The target was a bacterial DUF6471 domain-containing protein.

Target sequence: MLIPCALSDAAIRIQATSAALLRSELAQRGITYKMLAERLNERRPGAETETTIKLKMSRGSFQAAFLFECLDAIGAETVMVPVRTLLQEGR

Starting binder sequence: EEEEEEEEEEEIRERWEDVLDNLLLAFFLVSSALRSPQVSEEERERLMEFLPEATEEFIEELIEILQ

Backbone model:
């Protein structure tokens, strides 16, 4: 029986933290997923749609490049990392 | 047979890229958190422990993928 490839505990926490970070930064700025898609498309036409962003945020699995591009598009020069999500309460 | 081999190689490459991507995110998240004045000294110590532990896990995953 082959063991299927599964995300490690660290990977799960990192992906959850990345999604929480982006969600928090968008909320702080009042930027909706539609507005984010518009900003990304101004930089690169056809980059993302509201739908593809919703899907990525719902799954919490997206590449680092996506995160960095989003943060740059919303002007986030410094970010507040949700440290408790990353460190897993109750280790 | 050739199609299966190419598909397996693509799958391995994608898995390895995903692990490397997670490593990059780990570096970004930890370094960003450590620059924040809001993080307590206790949290800083835990962040300093988290990064090498996560790195070790990801390196082990990379090795396993190639076996």
């Amino acid at each position: 029986m082959l063991i299927p490839c599964a995300l490690s505990d660290a990977a799960i926490r990192i992906q959850a933290t990345s999604a929480a970070l982006l969600r928090s930064e968008l909320a702080q700025r009042g930027i909706t997923y539609k507005m984010l898609a518009e900003r990304l498309n101004e930089r690169r036409p056809g980059a993302e749609t509201e739908t593809t962003i919703k899907l990525k945020m719902s799954r919490g699995s997206f590449q680092a490049a996506f995160l960095f591009e989003c943060l740059d598009a919303i002007g986030a020069e410094t970010v507040m990392v949700p440290v408790r999500t990353l460190l897993q309460e109750g280790r | 047979e050739e199609e299966e081999e190419e598909e397996e190689e693509e799958e391995i490459r994608e898995r390895w890229e995903d692990v490397l991507d997670n490593l990059l995110l780990a570096f970004f998240l930890v370094s960003s958190a450590l620059r924040s004045p809001q993080v307590s000294e206790e949290e800083r110590e835990r962040l300093m422990e988290f990064l090498p532990e996560a790195t070790e896990e990801f390196i082990e995953e990379l090795i396993e993928i190639l076996q």

Every structure described here, and every gain, loss or lack of effect, was computed rather than measured.

## Mutant 1: Asp21, Leu29, Glu57

A binder with serine in place of Asp21, tryptophan in place of Leu29 and aspartate in place of Glu57 ranked far lower than the starting design. Leu29 had lain against target Ile14, Thr17 and Leu86. The indole left Leu86, reached target Leu21, Leu67 and Val81, and hydrogen-bonded to Ser18. Binder Phe28, however, lost target Leu67 and Leu71, suggesting that the added bulk disturbed neighbouring packing. Ser21 kept the aspartate's hydrogen bond to the backbone of target Ala64.

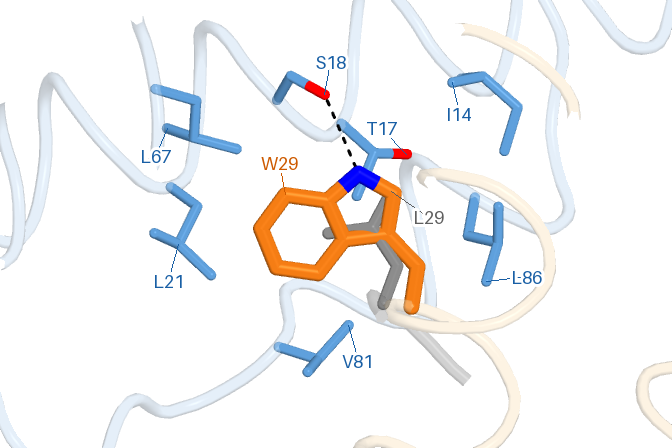
Tryptophan (orange) in place of Leu29 (gray), with target residues including Ile14, Ser18 and Leu67 in blue. In every panel, a dashed line is a polar contact in that particular model; the discussion ignores those that don't recur across predictions.

## Mutant 2: Asp21, Leu29

Tyrosine in place of Asp21 and histidine in place of Leu29 were together predicted to be very harmful. No reliable binding geometry emerged. The tyrosine may have been too large for the spot beside target Gln63 and Ala64, or the histidine too polar for the surface around target Ile14.

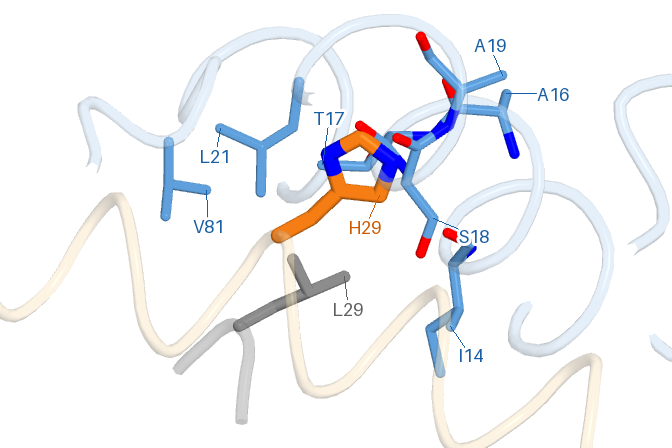
Histidine in place of Leu29, superimposed on the earlier complex near target Ile14, Thr17 and Val81.

## Mutant 3: Trp16, Glu17

With phenylalanine in place of both Trp16 and Glu17, the design ranked higher. Neither position touched the target consistently before or after, so the contacts did not explain the gain. Both changes were carried forward in the best design so far.

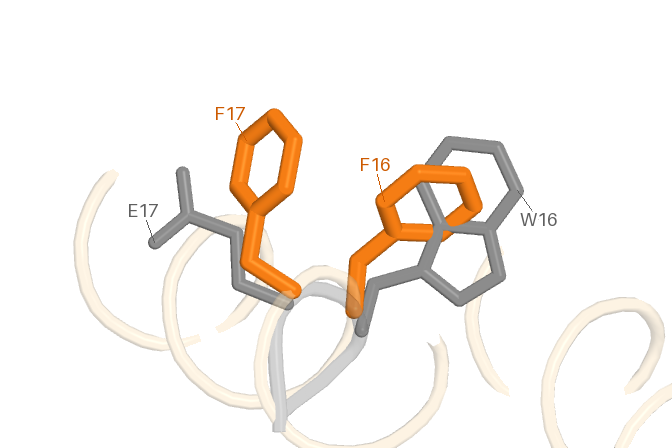
Phenylalanine in place of Trp16 and Glu17, with no target residue near enough to be drawn.

## Mutant 4: Ala26, Phe28, Ile59

Glycine in place of Ala26, tryptophan in place of Phe28 and arginine in place of Ile59 were predicted to be harmless but of no benefit, and were not kept. The larger ring retained target Phe68 and Leu71 and exchanged Leu67 for Leu21 and Val79. Meanwhile, Gly26 only grazed target Ile14, and binder Leu24 lost target Phe68. These gains and losses may have cancelled.

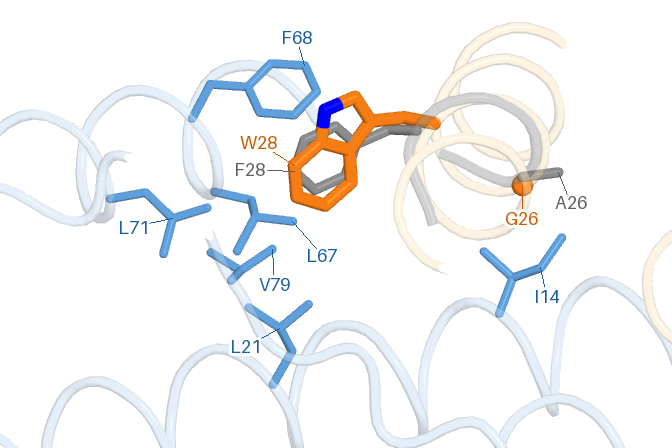
Tryptophan in place of Phe28 and glycine in place of Ala26, with target Ile14, Phe68, Leu71 and Val79.

## Mutant 5: Leu24, Leu47

Valine in place of Leu24, with phenylalanine in place of Leu47, ranked worse than the best design so far. Valine still met target Ala64 and Phe68, while phenylalanine added target Leu86 to the leucine's partners, Val83 and Leu87. The contacts offered no clear reason for the decline.

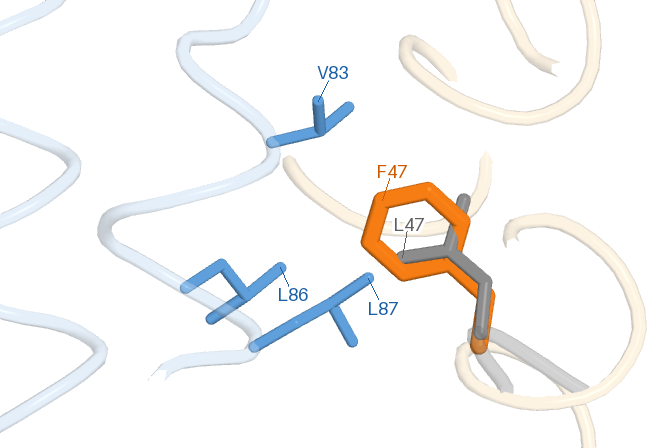
Phenylalanine in place of Leu47, beside target Val83, Leu86 and Leu87.

## Mutant 6: Leu25, Ser32

With methionine in place of Leu25 and threonine in place of Ser32, the modelled interface improved. Methionine preserved the packing against target Ile14 and Ala64 and extended it to Ser18 and Leu67, as a longer, flexible chain can. Threonine, with its extra methyl group, rested on target Val81, which serine had only brushed. Either gain may have outweighed the contacts lost elsewhere with target Phe68 and Ala10. This mutant became the best design so far.

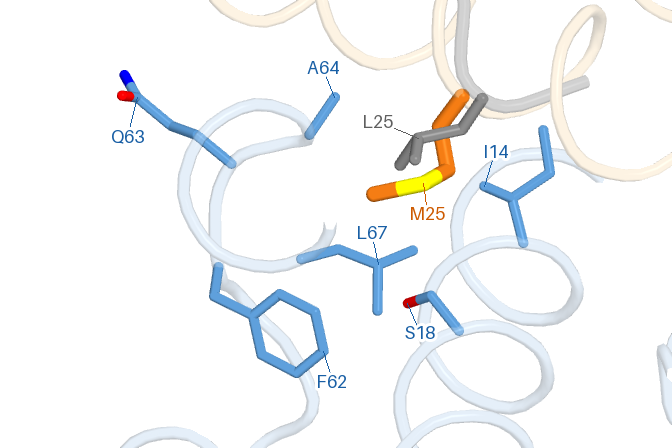
Methionine in place of Leu25, among target Ile14, Ser18, Ala64 and Leu67.

## Mutant 7: Asp21, Val30

Valine in place of Asp21 and glutamate in place of Val30 were expected to hurt greatly. The binder could no longer be placed with confidence. Valine's side chain cannot accept a hydrogen bond from the backbone of target Ala64, and glutamate would have brought a charge near nonpolar target Leu86; either might have been responsible.

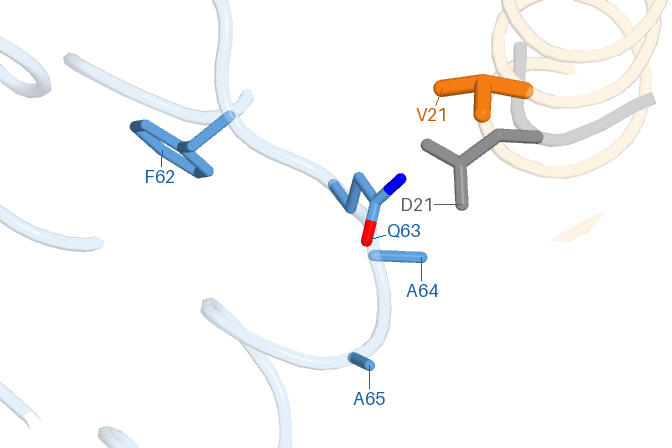
Valine in place of Asp21, overlaid on the earlier complex beside target Gln63 and Ala64.

## Mutant 8: Gln38, Glu57

Arginine in place of Gln38 and glutamine in place of Glu57 left the ranking about level, and neither was retained. Arginine lay against target Met80 as its predecessor had, and Gln57 merely skimmed target Ser8, Asp9 and Ala10. Both positions appeared tolerant of another long polar side chain in this setting.

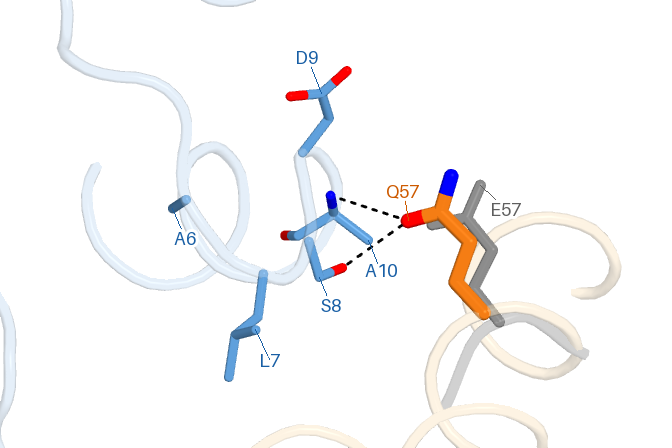
Glutamine in place of Glu57, near target Ser8, Asp9 and Ala10.

## Mutant 9: Glu43, Arg46

The mutant with glutamine in place of Glu43 and lysine in place of Arg46 ranked about the same as the best design so far and was set aside. Glutamine kept target Val83 and added Leu87. Lysine gave up arginine's hydrogen bond to the backbone of target Leu87 but formed a salt bridge with target Glu89, possibly an even trade.

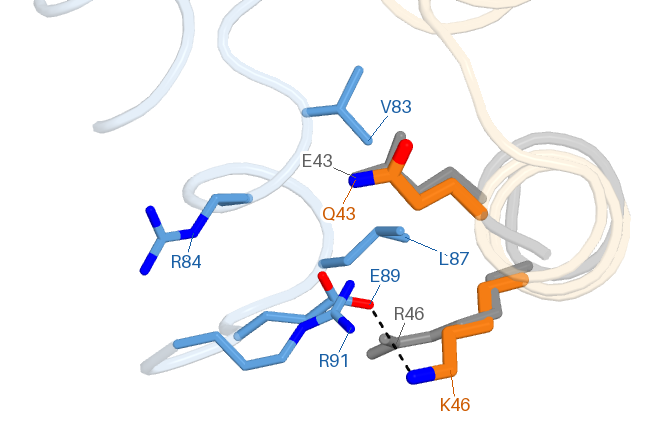
Glutamine in place of Glu43 and lysine in place of Arg46, with target Val83, Leu87 and Glu89.

## Mutant 10: Phe28, Glu43, Phe58

Histidine in place of Phe28, arginine in place of Glu43 and tryptophan in place of Phe58 ranked far worse, yielding no dependable model of the complex. Histidine was plausibly a poor partner for hydrophobic target Leu67 and Phe68, although a larger ring beside target Ala10, Ala11 and Ile14, or the reversed charge near Val83, could also have contributed.

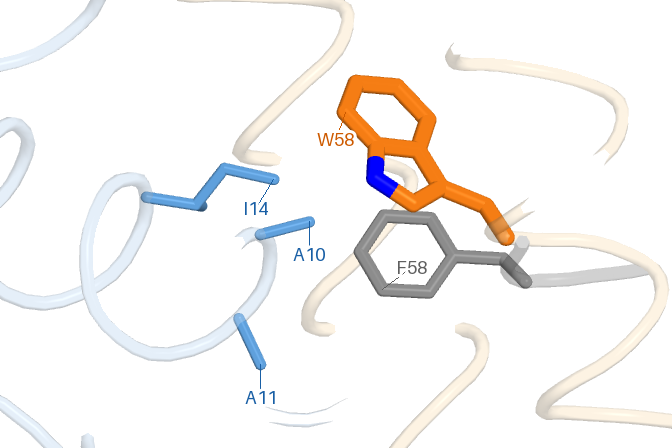
Tryptophan in place of Phe58, set onto the earlier complex by target Ala10, Ala11 and Ile14.

## Mutant 11: Ala26, Glu43, Phe58

Glycine in place of Ala26, glutamine in place of Glu43 and alanine in place of Phe58 were predicted to be helpful, and all were carried forward. The smaller residues surrendered packing around target Ile14, but binder Asn22 now lay against target Ala11 and Ile14 and hydrogen-bonded to the Ala11 backbone. Removing bulk may have let it approach. Gln43 gained target Leu87 and a hydrogen bond to target Glu89, which glutamate would tend to repel. No change was tested alone, so the credit belonged to the combination.

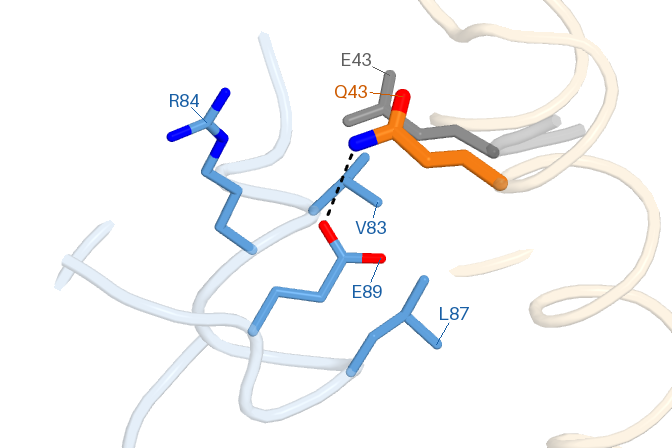
Glutamine in place of Glu43, beside target Val83, Leu87 and Glu89.

## Mutant 12: Phe28, Gln38, Phe50

With arginine in place of Phe28, lysine in place of Gln38 and tyrosine in place of Phe50, the design ranked far lower, and its placement became uncertain. Phe28 had covered target Leu67 and Phe68, where a charge would probably be costly to bury. The hydroxyl added at position 50 may also have upset the fit around target Ala10 and Ile14.

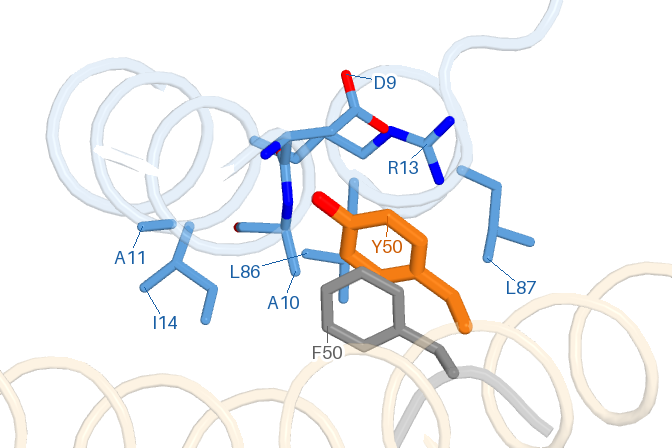
Tyrosine in place of Phe50, superimposed on the earlier complex with target Ala10, Arg13, Ile14 and Leu86.

## Mutant 13: Ala33, Arg46, Leu47

Serine in place of Ala33, glutamate in place of Arg46 and histidine in place of Leu47 were predicted to be severely harmful. No trustworthy arrangement was found. Arg46 had formed a salt bridge with target Glu89, so glutamate presumably introduced repulsion. The other changes put polar groups where the binder had met target Val81, Val83 and Leu87.

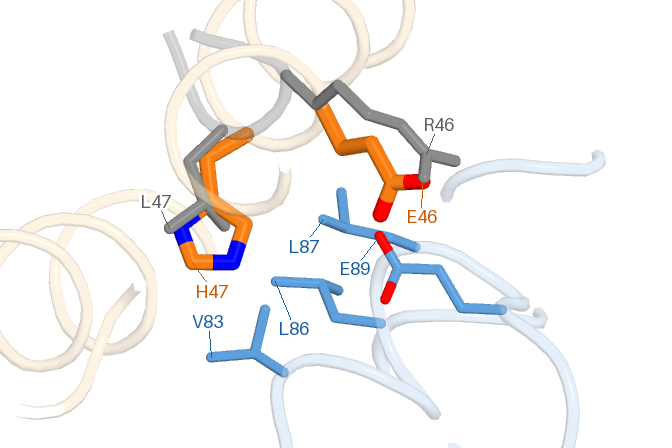
Glutamate in place of Arg46 and histidine in place of Leu47, overlaid on the earlier complex near target Val83, Leu87 and Glu89.

## Mutant 14: Thr32, Phe50, Ala54

With alanine in place of Thr32, isoleucine in place of Phe50 and valine in place of Ala54, the modelled interface deteriorated sharply. The phenyl ring had spanned target Ala10, Arg13, Ile14 and Leu86, whereas isoleucine reached only Leu86. Ala32 nearly lost target Val81, and binder Asn22 lost its hydrogen bond. New packing, including Val54 against target Ile14, apparently could not compensate.

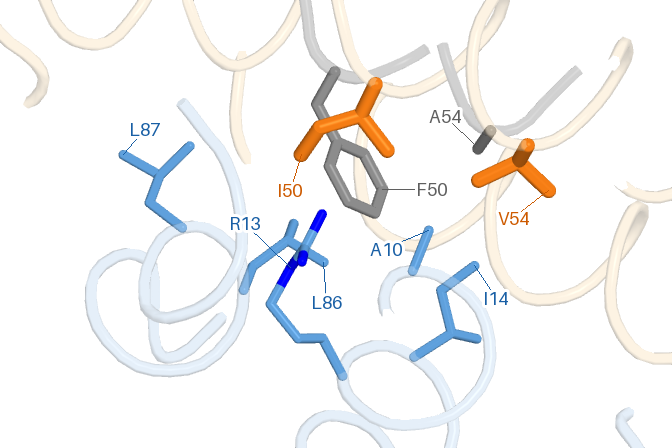
Isoleucine in place of Phe50 and valine in place of Ala54, with target Ala10, Arg13, Ile14 and Leu86.

## Mutant 15: Val30, Glu57

Isoleucine in place of Val30 and glutamine in place of Glu57 ranked lower than the best design so far. Position 30 remained in marginal contact with target Leu86, and glutamine reproduced the hydrogen bonds that Glu57 by then made to target Ser8 and the Ala10 backbone. The contacts left the decline unexplained.

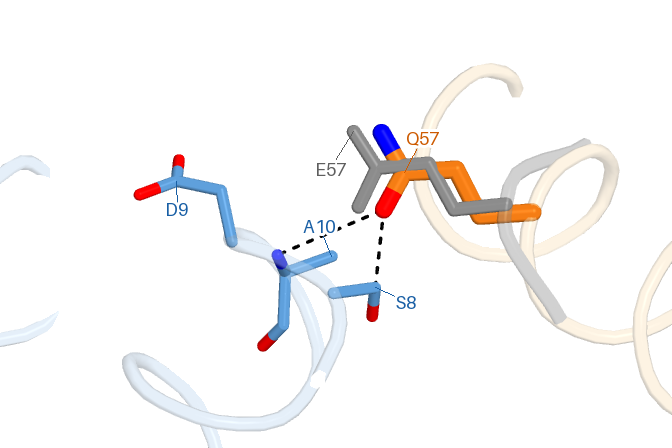
Glutamine in place of Glu57, alongside target Ser8, Asp9 and Ala10.

## Mutant 16: Phe28, Arg46

Threonine in place of Phe28 and leucine in place of Arg46 were expected to hurt badly, and the binding geometry was left in doubt. Threonine was probably too small to cover target Leu67 and Phe68. Leucine's side chain could supply neither the salt bridge to target Glu89 nor the hydrogen bond to the Leu87 backbone.

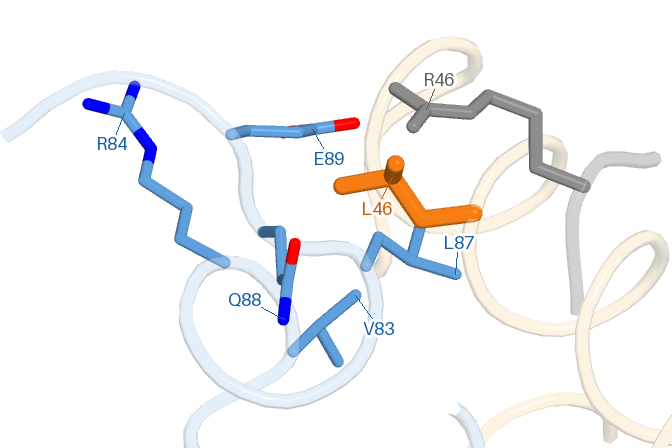
Leucine in place of Arg46, set onto the earlier complex near target Leu87 and Glu89.

## Mutant 17: Leu24, Phe50

The mutant carrying phenylalanine in place of Leu24 and tyrosine in place of Phe50 ranked far worse. Yet Phe24 gained packing against target Ala64 and Phe68, and tyrosine kept the old ring's partners while hydrogen-bonding to the backbone of target Ala10. These contacts did not account for the result; crowding or the cost of burying a hydroxyl remained conjectures.

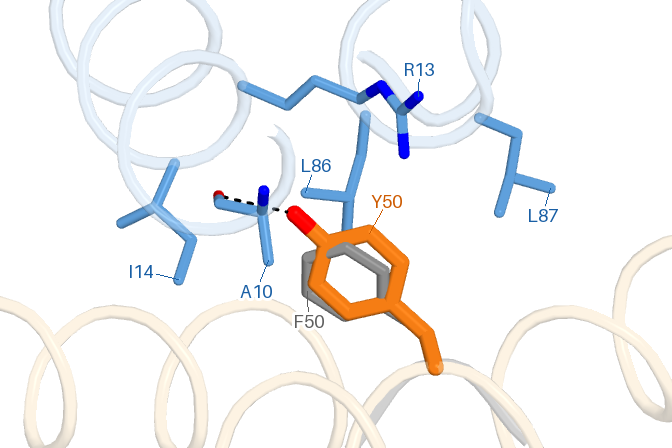
Tyrosine in place of Phe50, among target Ala10, Arg13, Ile14 and Leu86.

## Mutant 18: Leu20, Met25, Leu51

Serine in place of Leu20, lysine in place of Met25 and alanine in place of Leu51 were predicted to be harmful. Of these positions, only 25 steadily touched the target. Lysine stayed against target Ala64 and hydrogen-bonded to the Phe62 backbone but abandoned Ile14, Ser18 and Leu67, probably a poor exchange on a largely nonpolar surface. Losing the leucines might also have affected the binder's own helices.

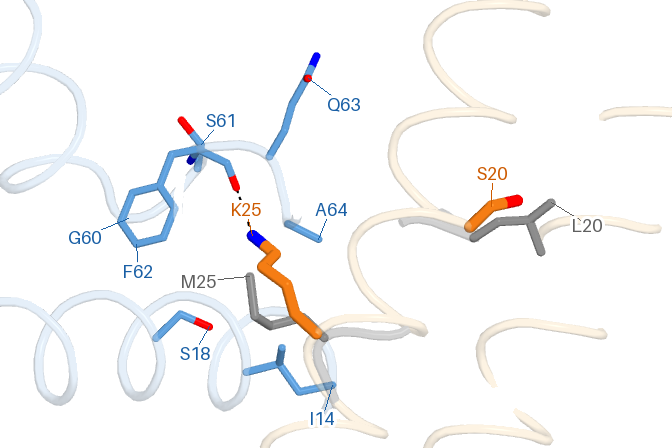
Lysine in place of Met25 and serine in place of Leu20, with target Ile14, Ser18, Phe62 and Ala64.

## Mutant 19: Leu24, Phe50

Methionine in place of Leu24 and isoleucine in place of Phe50 ranked far lower. Methionine, like leucine, scarcely met target Ala64. Isoleucine again held only target Leu86, and binder Gln43 and Arg46 lost their polar links to target Glu89. The resemblance to mutant 14 pointed to the missing ring as the likelier cause.

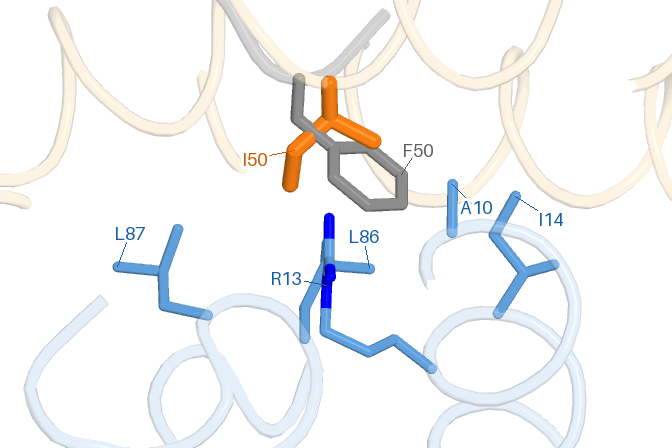
Isoleucine in place of Phe50, near target Ala10, Arg13, Ile14 and Leu86.

## The final design

Mutant 11 was the best overall and ranked far higher than the starting design, from which it differed by Phe16, Phe17, Met25, Gly26, Thr32, Gln43 and Ala58.

Final binder sequence: EEEEEEEEEEEIRERFFDVLDNLLMGFFLVSTALRSPQVSEEQRERLMEFLPEATEEAIEELIEILQ

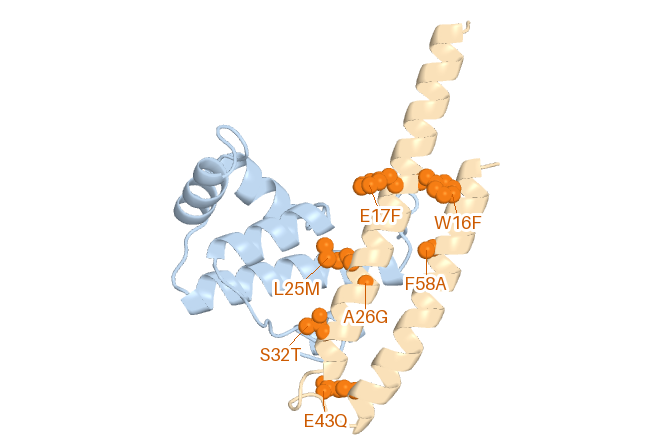
The final complex, with the target in pale blue, the binder in pale orange and the changed side chains as orange spheres.

## What the target favoured

The predictions favoured a hydrophobic face built from both binder helices. On the first, flexible Met25 reached from target Ile14 to Leu67, aromatic Phe28 covered target Leu67 and Phe68, and Leu29, Thr32 and Ala33 gathered around target Val81. On the second, Leu47 met target Val83 and Leu87, while the phenyl ring of Phe50 bridged target Ala10, Arg13, Ile14 and Leu86.

Hydrogen-bonding side chains complemented this face. Binder Asp21 and Asn22 engaged the target backbone at Ala64 and Ala11, Glu57 engaged target Ser8 and Ala10, and neutral Gln43 and positive Arg46 suited target Glu89. Small residues at binder positions 26 and 58 were favoured in combination with Gln43, as was the phenylalanine pair at 16 and 17, of which Phe17 finally rested on target Gln63.

Although the changes always came in groups, the predictions argued against replacing binder Asp21 or Phe50, putting polar or charged residues at 25, 28 or 47, placing tryptophan or histidine at 29, and removing the positive charge at 46.